How do you grip a helical surface made largely of methionines, aromatic rings and branched hydrocarbons? Such side chains offer plenty of area to bury, but few directional bonds to hold a partner in register. That is the problem posed by our target, a bacterial phasin domain-containing protein.

The target sequence: MEIQQITKQMIGFRRMMFNNTCNAFNVIQDNSTSMMNGFLKQFPWITEDARKPLNDSMTFFKHTGNNYQKIVDEGYNYLEKMTDTK

The starting binder, a three-helix minibinder of 91 residues: MEELLEFMRERTYFFLEILRSINNFFSKIFAFIGLSEVRKFFTEKFDALIDVYEEADKMFYDLMEDDDDDDVEEKIEKKYEKQMKALKELQ

A model of the two together, with the target as the first chain:
Amino acid sequence: MEIQQITKQMIGFRRMMFNNTCNAFNVIQDNSTSMMNGFLKQFPWITEDARKPLNDSMTFFKHTGNNYQKIVDEGYNYLEKMTDTK
Amino acid sequence: MEELLEFMRERTYFFLEILRSINNFFSKIFAFIGLSEVRKFFTEKFDALIDVYEEADKMFYDLMEDDDDDDVEEKIEKKYEKQMKALKELQ
Repeated sequence: MEIQQITKQMIGFRRMMFNNTCNAFNVIQDNSTSMMNGFLKQFPWITEDARKPLNDSMTFFKHTGNNYQKIVDEGYNYLEKMTDTK
Repeated sequence: MEELLEFMRERTYFFLEILRSINNFFSKIFAFIGLSEVRKFFTEKFDALIDVYEEADKMFYDLMEDDDDDDVEEKIEKKYEKQMKALKELQ
């Protein structure tokens, strides 16, 4: 009984640390994208056609990382629910 | 139970490798277009983020190896606050 609750608390701790790390990474990605665009817009010969592939690549990786985060978070949720059995 | 926790640990390791691949890819892109300040910012923040996460992993194992089941909730909250402080400084 008490051991099961402690196990659930430890799984929850791991879950929160993972999600917090992923959220911080998202902020770092957003800041990097903003810095990139700010620099590139200062050069008139760098057109939107040249900037678009770079921005699409950064969006793709952000979306991919967020999808992986969601999958792992669902795994943690499953583990937490296993400790609530019976 | 131990097997499931080990499985989640391996998933976390795989996650770090994915992040490392992403970091390498963007570093090459930023270097190619000559945006060294953006590359420096991203790489330094990424390295620091990995360090914080590795420290969090050590905190988890320290808690698992603790024979004293008393005050587990308090110990978790203390370690959580330490991680949150470190992550806030990165952002």

Every structure and outcome here comes from computation, with no experimental measurement behind it. Each step adds a pair of mutations to the incumbent, the best design so far, and is judged against it. Mutations are always in the binder.

## Step 1: Positions 4 and 26

With Leu4Phe and Phe26Glu, the design ranks far lower and has no reliable pose. In the incumbent, both sit in helix 1, Leu4 against the target's Leu79 and Met82, and Phe26 against its Met58 and Phe61. Burying a carboxylate in that oily patch is probably costly, though the bulkier residue at position 4 may also contribute.

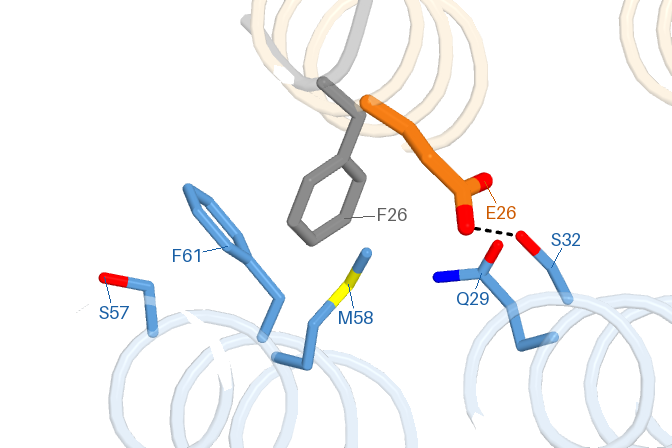
Phe26Glu near target Met58 and Phe61, with the old side chain in gray, the new one in orange and target residues in blue. Each close-up shows one of several predicted models, with close polar atoms joined by dashes; some don't hold up in repeat predictions, and the text doesn't count them.

## Step 2: Positions 18 and 30

Ile18Gln and Phe30Asp are predicted to be severely damaging. These helix 1 residues normally cover the target's Tyr68 and Met36, respectively. Both replacements put polar groups where hydrocarbon was, a plausible reason why the model no longer settles on a binding mode.

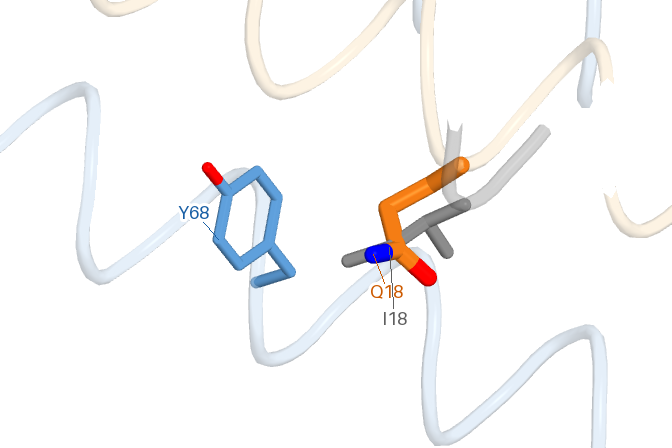
Ile18Gln, laid onto the earlier design's pose, beside target Tyr68.

## Step 3: Positions 30 and 91

Phe30Val with Gln91Val leaves the ranking about the same. Val30 gives up steady contact with the target's Met36, while Val91, at the binder's tail, keeps target Ala24 and Val27 and adds Ile28. The ring at position 30 seems dispensable, unless the tail is compensating. The incumbent stays.

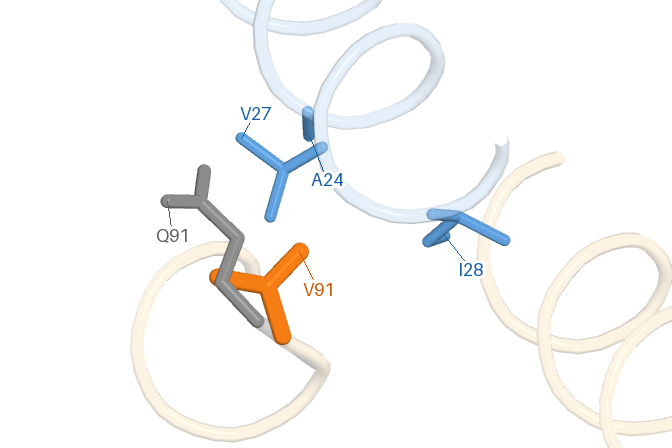
Gln91Val with target Ala24, Val27 and Ile28.

## Step 4: Positions 22 and 41

Next come Ile22Thr and Phe41Glu, which are predicted to be tolerated, without gain. In helix 1, Thr22 retains the target's Phe61 and also meets its Phe25 and Gln29. In helix 2, Phe41 lay on target Asn31 and Met35, whereas Glu41 only grazes Met35. Perhaps this charge is harmless because it can remain in water.

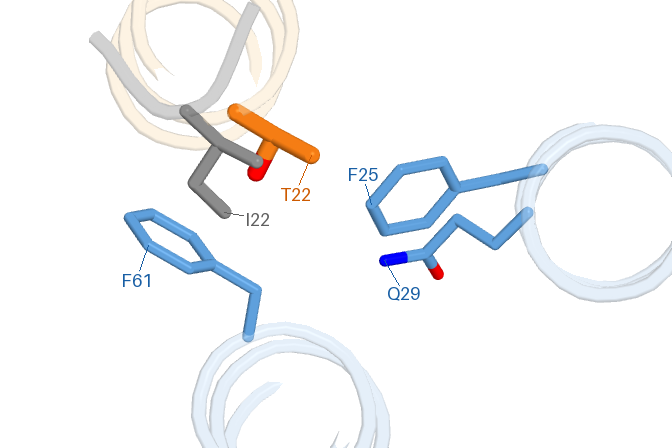
Ile22Thr with target Phe25, Gln29 and Phe61.

## Step 5: Positions 30 and 57

Phe30Val and Asp57Leu are predicted to destabilize the complex greatly, and no dependable pose emerges. Since Val30 was tolerated in step 3, suspicion falls on position 57 in helix 2. Its aspartate forms a salt bridge with the target's Arg14, and leucine can neither balance that charge nor accept its hydrogen bonds.

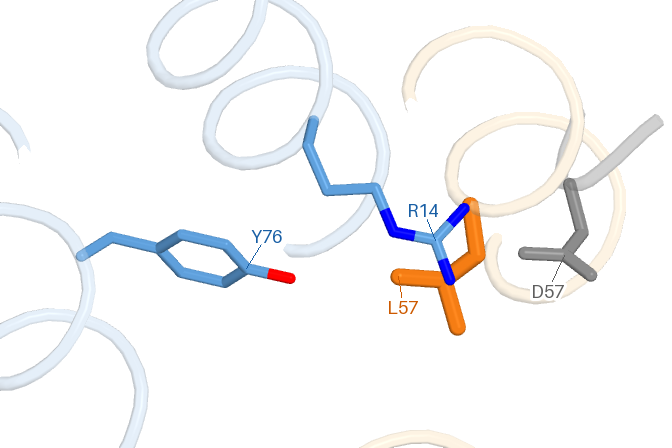
Asp57Leu, laid onto the earlier design's pose, near target Arg14 and Tyr76.

## Step 6: Positions 76 and 83

In helix 3, Ile76Leu and Gln83Phe leave the modelled interaction essentially unchanged. Leu76 keeps the target's Phe13 but loses its Gln9. Phe83 still rests on target Met17, but cannot make the glutamine's hydrogen bonds to Thr21 and the Met17 backbone. Those bonds appear expendable here, possibly because the ring buries surface in their place.

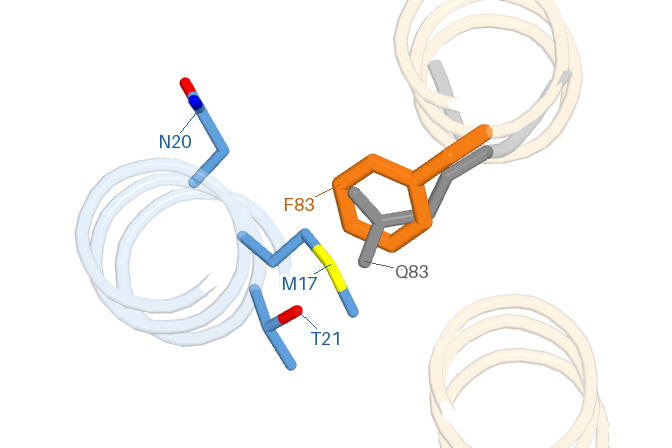
Gln83Phe with target Met17, Asn20 and Thr21.

## Step 7: Positions 14 and 73

The design carrying Phe14Pro and Glu73Tyr ranks lower, its pose uncertain. Phe14 only brushes the target's Tyr68, and Glu73, in helix 3, hardly reaches its Gln9, so lost contacts explain little. Proline lacks the backbone NH that a helix needs, and may distort helix 1.

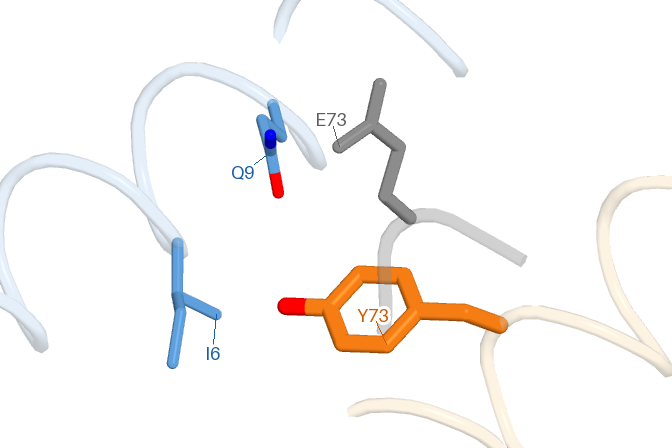
Glu73Tyr, laid onto the earlier design's pose, near target Ile6 and Gln9.

## Step 8: Positions 35 and 84

Under Leu35Lys and Met84Leu, the modelled interaction gets much weaker, with no trustworthy placement. Leu35, in the loop after helix 1, nestles among the target's Met36, Phe39 and Leu40; Met84, in helix 3, touches its Asn20. A charge entering that hydrophobic cluster is the likelier culprit, although neither mutation is tested alone.

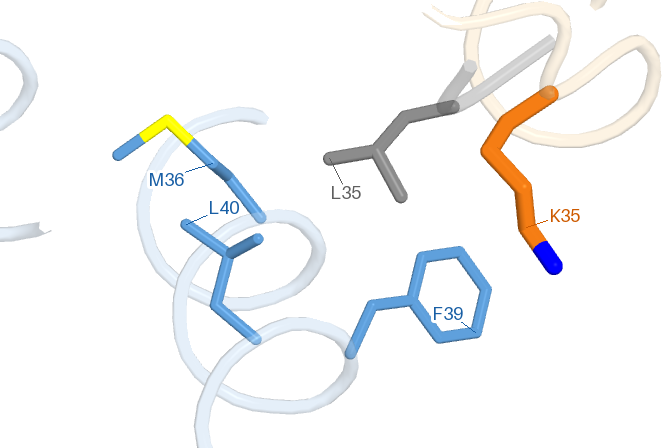
Leu35Lys, laid onto the earlier design's pose, with target Met36, Phe39 and Leu40.

## Step 9: Positions 60 and 91

Phe60Val plus Gln91Val ranks lower. Val91 keeps the target's Ala24 and Val27 and was tolerated earlier, which points to position 60 in helix 2. There, phenylalanine spans target Met10, Phe13 and Arg14, while valine touches Phe13 and Met17. The smaller side chain presumably leaves the site underfilled.

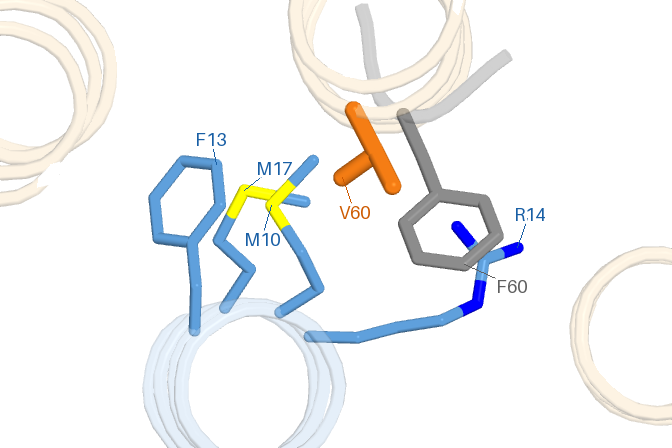
Phe60Val with target Met10, Phe13, Arg14 and Met17.

## Step 10: Positions 38 and 87

Val38Ala and Leu87Phe are predicted to destabilize the complex. Ala38, in helix 2, still touches the target's Met35, and Phe87, in helix 3, adds target Thr21 to the existing contact with Asn20. Elsewhere, contacts with target Ile6 and Leu40 disappear as others form. The fit may have shifted, but the contacts single out neither mutation.

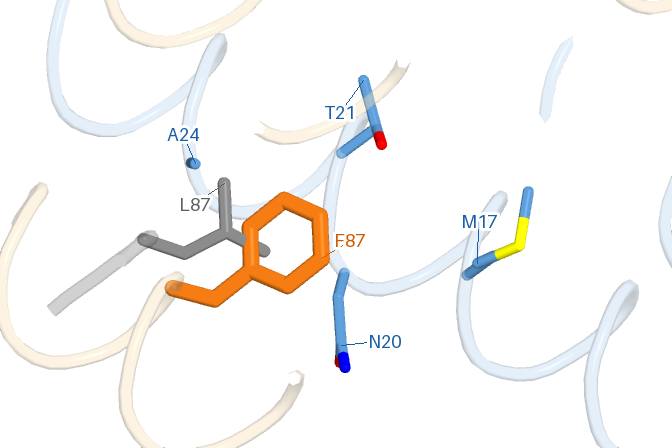
Leu87Phe with target Met17, Asn20, Thr21 and Ala24.

## Step 11: Positions 22 and 26

Combining Ile22Thr with Phe26Met makes no appreciable difference to the ranking. Thr22 again keeps the target's Phe61 and adds Phe25, and Met26 covers target Met58 and Phe61 just as the ring did. Set beside the glutamate of step 1, this suggests that position 26 needs hydrophobic bulk but not necessarily an aromatic ring. We keep the incumbent.

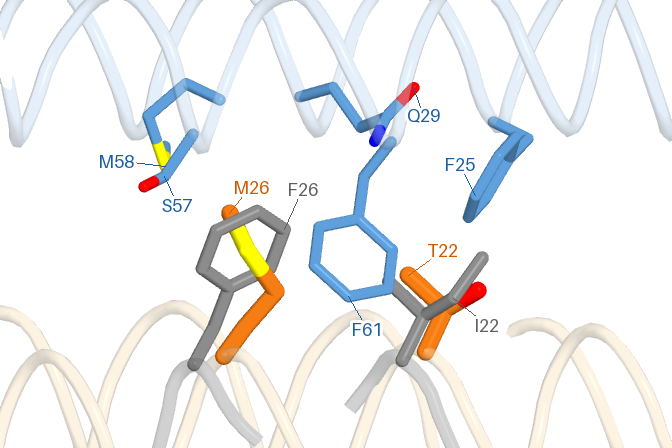
Phe26Met and Ile22Thr with target Phe25, Gln29, Ser57, Met58 and Phe61.

## Step 12: Positions 4 and 45

Leu4Val with Lys45Trp ranks far lower and cannot be placed with confidence. Valine may fall short of the target's Leu79 and Met82, while a rigid indole in helix 2 may crowd its Ile28, where the flexible lysine lay. Both replacements of Leu4 have now fared badly, but each had a partner that could be responsible.

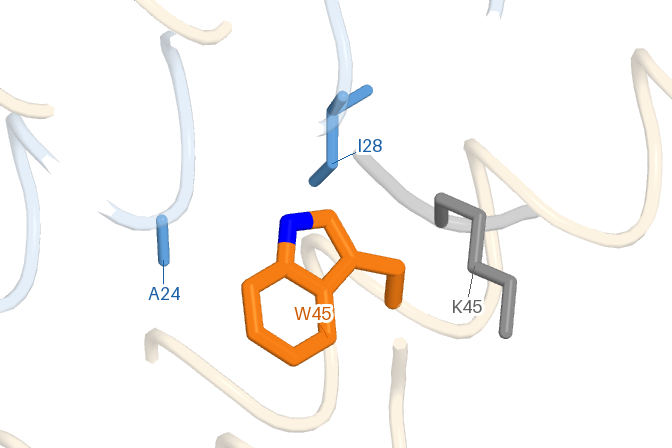
Lys45Trp near target Ala24 and Ile28.

## Step 13: Positions 60 and 73

For Phe60Leu and Glu73Asp, the predicted damage is large, and the pose is left in doubt. Glu73 has little contact with the target's Gln9 to lose, whereas Phe60 covers its Met10, Phe13 and Arg14. Together with step 9, this hints that an aliphatic residue cannot stand in for that broad, flat ring.

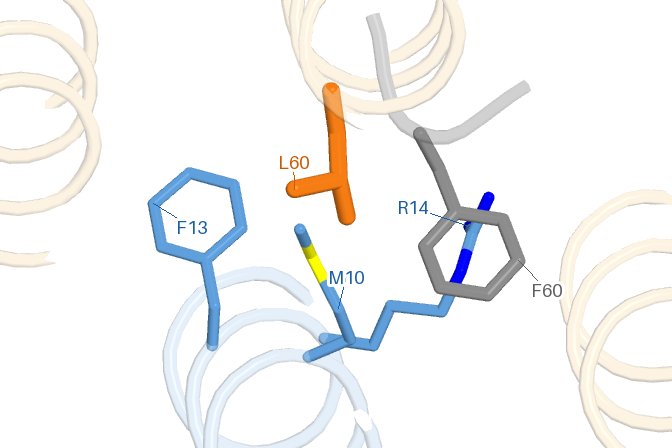
Phe60Leu with target Met10, Phe13 and Arg14.

## Step 14: Positions 29 and 73

Ile29Asp and Glu73Arg make the modelled interaction far weaker, leaving no convincing pose. Ile29 scarcely meets the target's Leu54, and Glu73 scarcely meets its Gln9, so direct contacts do not explain this. Aspartate, a poor helix former, may unsettle helix 1. Yet every design altered at position 73 has ranked lower, so that glutamate could matter too.

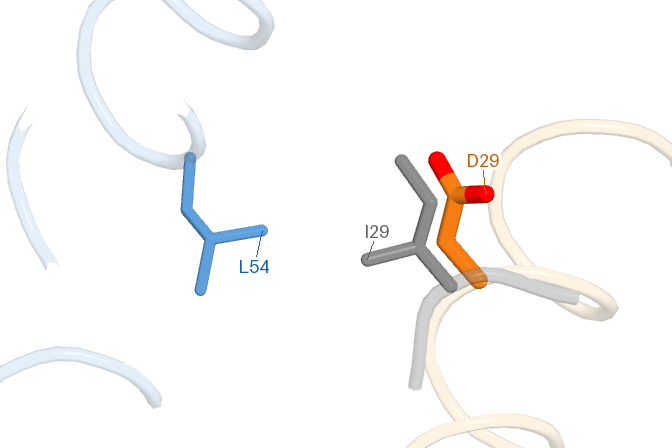
Ile29Asp, laid onto the earlier design's pose, near target Leu54.

## Step 15: Positions 8 and 42

With Met8Gln and Phe42Tyr, the design ranks higher and becomes the incumbent. In helix 1, Met8 lay against the target's Gly75, Tyr76 and Leu79; Gln8 concentrates on Tyr76 and hydrogen bonds to it. In helix 2, Tyr42 keeps target Ser32 but leaves Phe25 and Ile28. The binder's Thr12 also gains a hydrogen bond to target Arg14. Added polar bonds may help, but we cannot divide the credit between the mutations.

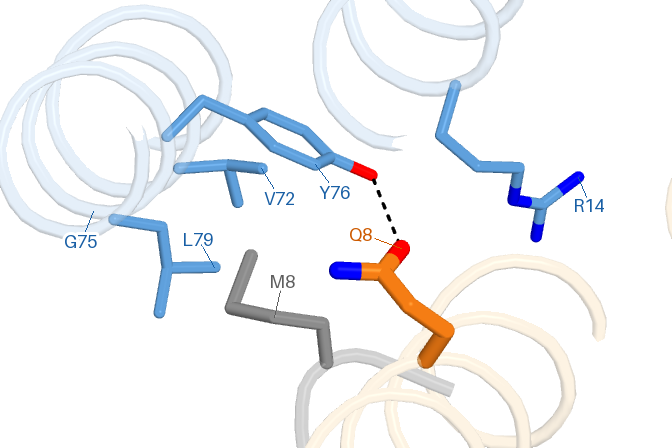
Met8Gln with target Arg14, Val72, Gly75, Tyr76 and Leu79.

## Step 16: Positions 33 and 56

On this new background, Ile33Met and Ala56Ile are predicted to be damaging. Met33, ending helix 1, keeps the target's Leu54, and Ile56, in helix 2, keeps its Met17. Nearby, however, binder Leu63 and Lys79 lose target Phe13, and binder Ile76 loses target Gln9. A branched side chain at position 56 may be wedging the helices apart.

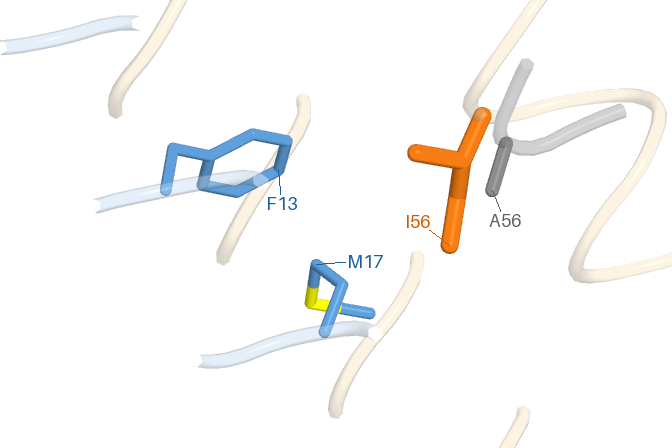
Ala56Ile with target Phe13 and Met17.

## Step 17: Positions 2 and 56

Glu2Lys and Ala56Ser are predicted to be advantageous, and both are carried forward. Position 2, in helix 1, has no lasting target contact before or after, and Ser56 touches the target's Met17 as alanine did. The contacts offer no clear explanation. Serine preserves the small size that position 56 seems to suit, while lysine might ease repulsion within this acidic binder.

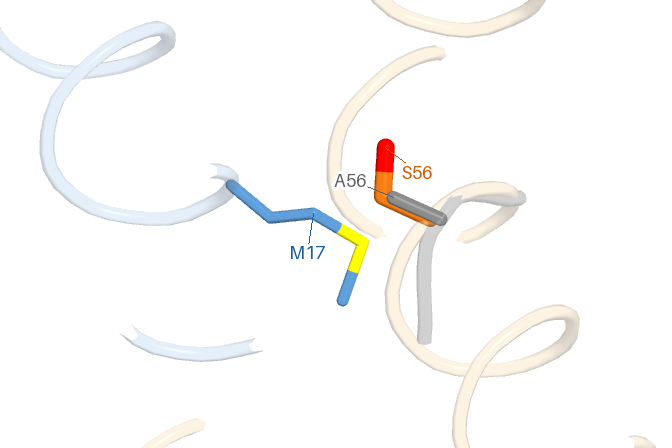
Ala56Ser beside target Met17.

## Step 18: Positions 8 and 46

Gln8Leu with Phe46Met is predicted to stabilize the complex substantially, giving a new incumbent. Leu8 abandons the target's Tyr76 and lies against its Arg14, keeping a backbone hydrogen bond to that residue while losing the glutamine's side-chain bonds. Those bonds, then, were not essential. In helix 2, Met46 retains target Phe25 and Ile28, and the binder's Tyr42 regains Ile28. A flexible methionine may let its neighbors settle more snugly, though either mutation could account for the gain.

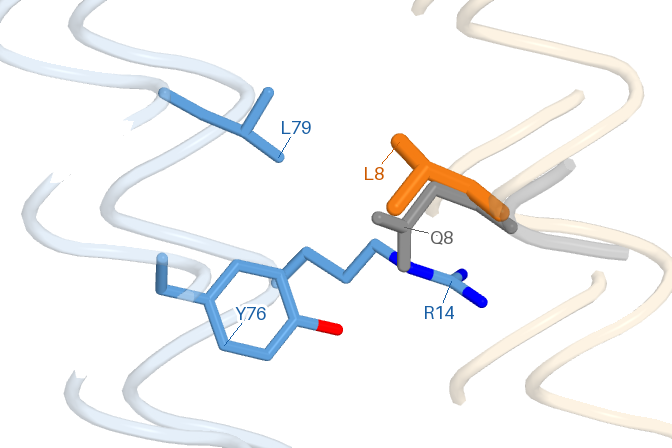
Gln8Leu with target Arg14, Tyr76 and Leu79.

## What this target asks of a binder

The best design is the one from step 18. It carries Glu2Lys, Met8Leu, Phe42Tyr, Phe46Met and Ala56Ser, and ranks far above the start, with a confidently predicted interface.

Its sequence: MKELLEFLRERTYFFLEILRSINNFFSKIFAFIGLSEVRKFYTEKMDALIDVYEESDKMFYDLMEDDDDDDVEEKIEKKYEKQMKALKELQ

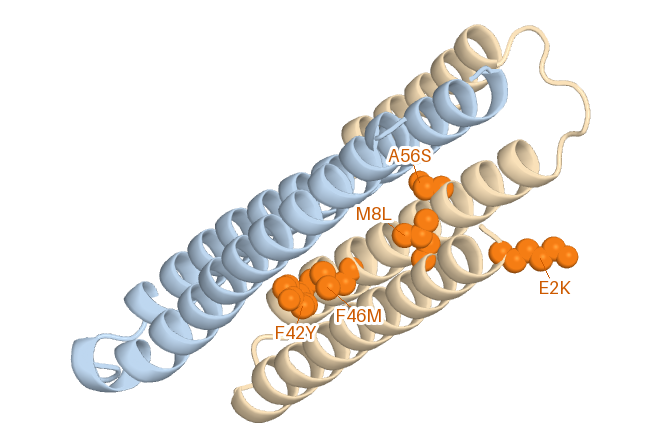
The whole final complex, with the target in pale blue, the binder in pale orange and side chains that differ from the start as orange spheres.

The predictions favor an extended hydrophobic face anchored around the target's Arg14. On the binder, that means Asp57 for the salt bridge, Phe60 across target Met10, Phe13 and Arg14, and Leu8 and Thr12 alongside the arginine. They also favor phenylalanine or methionine at position 26, against target Met58 and Phe61, and leucine at positions 4 and 35, against target Leu79 and Leu40.

In helix 2, the preferred design has Met46 over target Phe25 and Ile28, Tyr42 now hydrogen bonding to target Gln29, and a small residue at position 56 against target Met17. Binder positions 22, 41, 76, 83 and 91 appear more forgiving.

Because the mutations come in pairs, each preference is an inference. With that caution, the predictions argue against charges in the hydrophobic patches at positions 26 and 35, against losing the acid at 57 or the ring at 60, against bulk at 56, and against proline within a helix.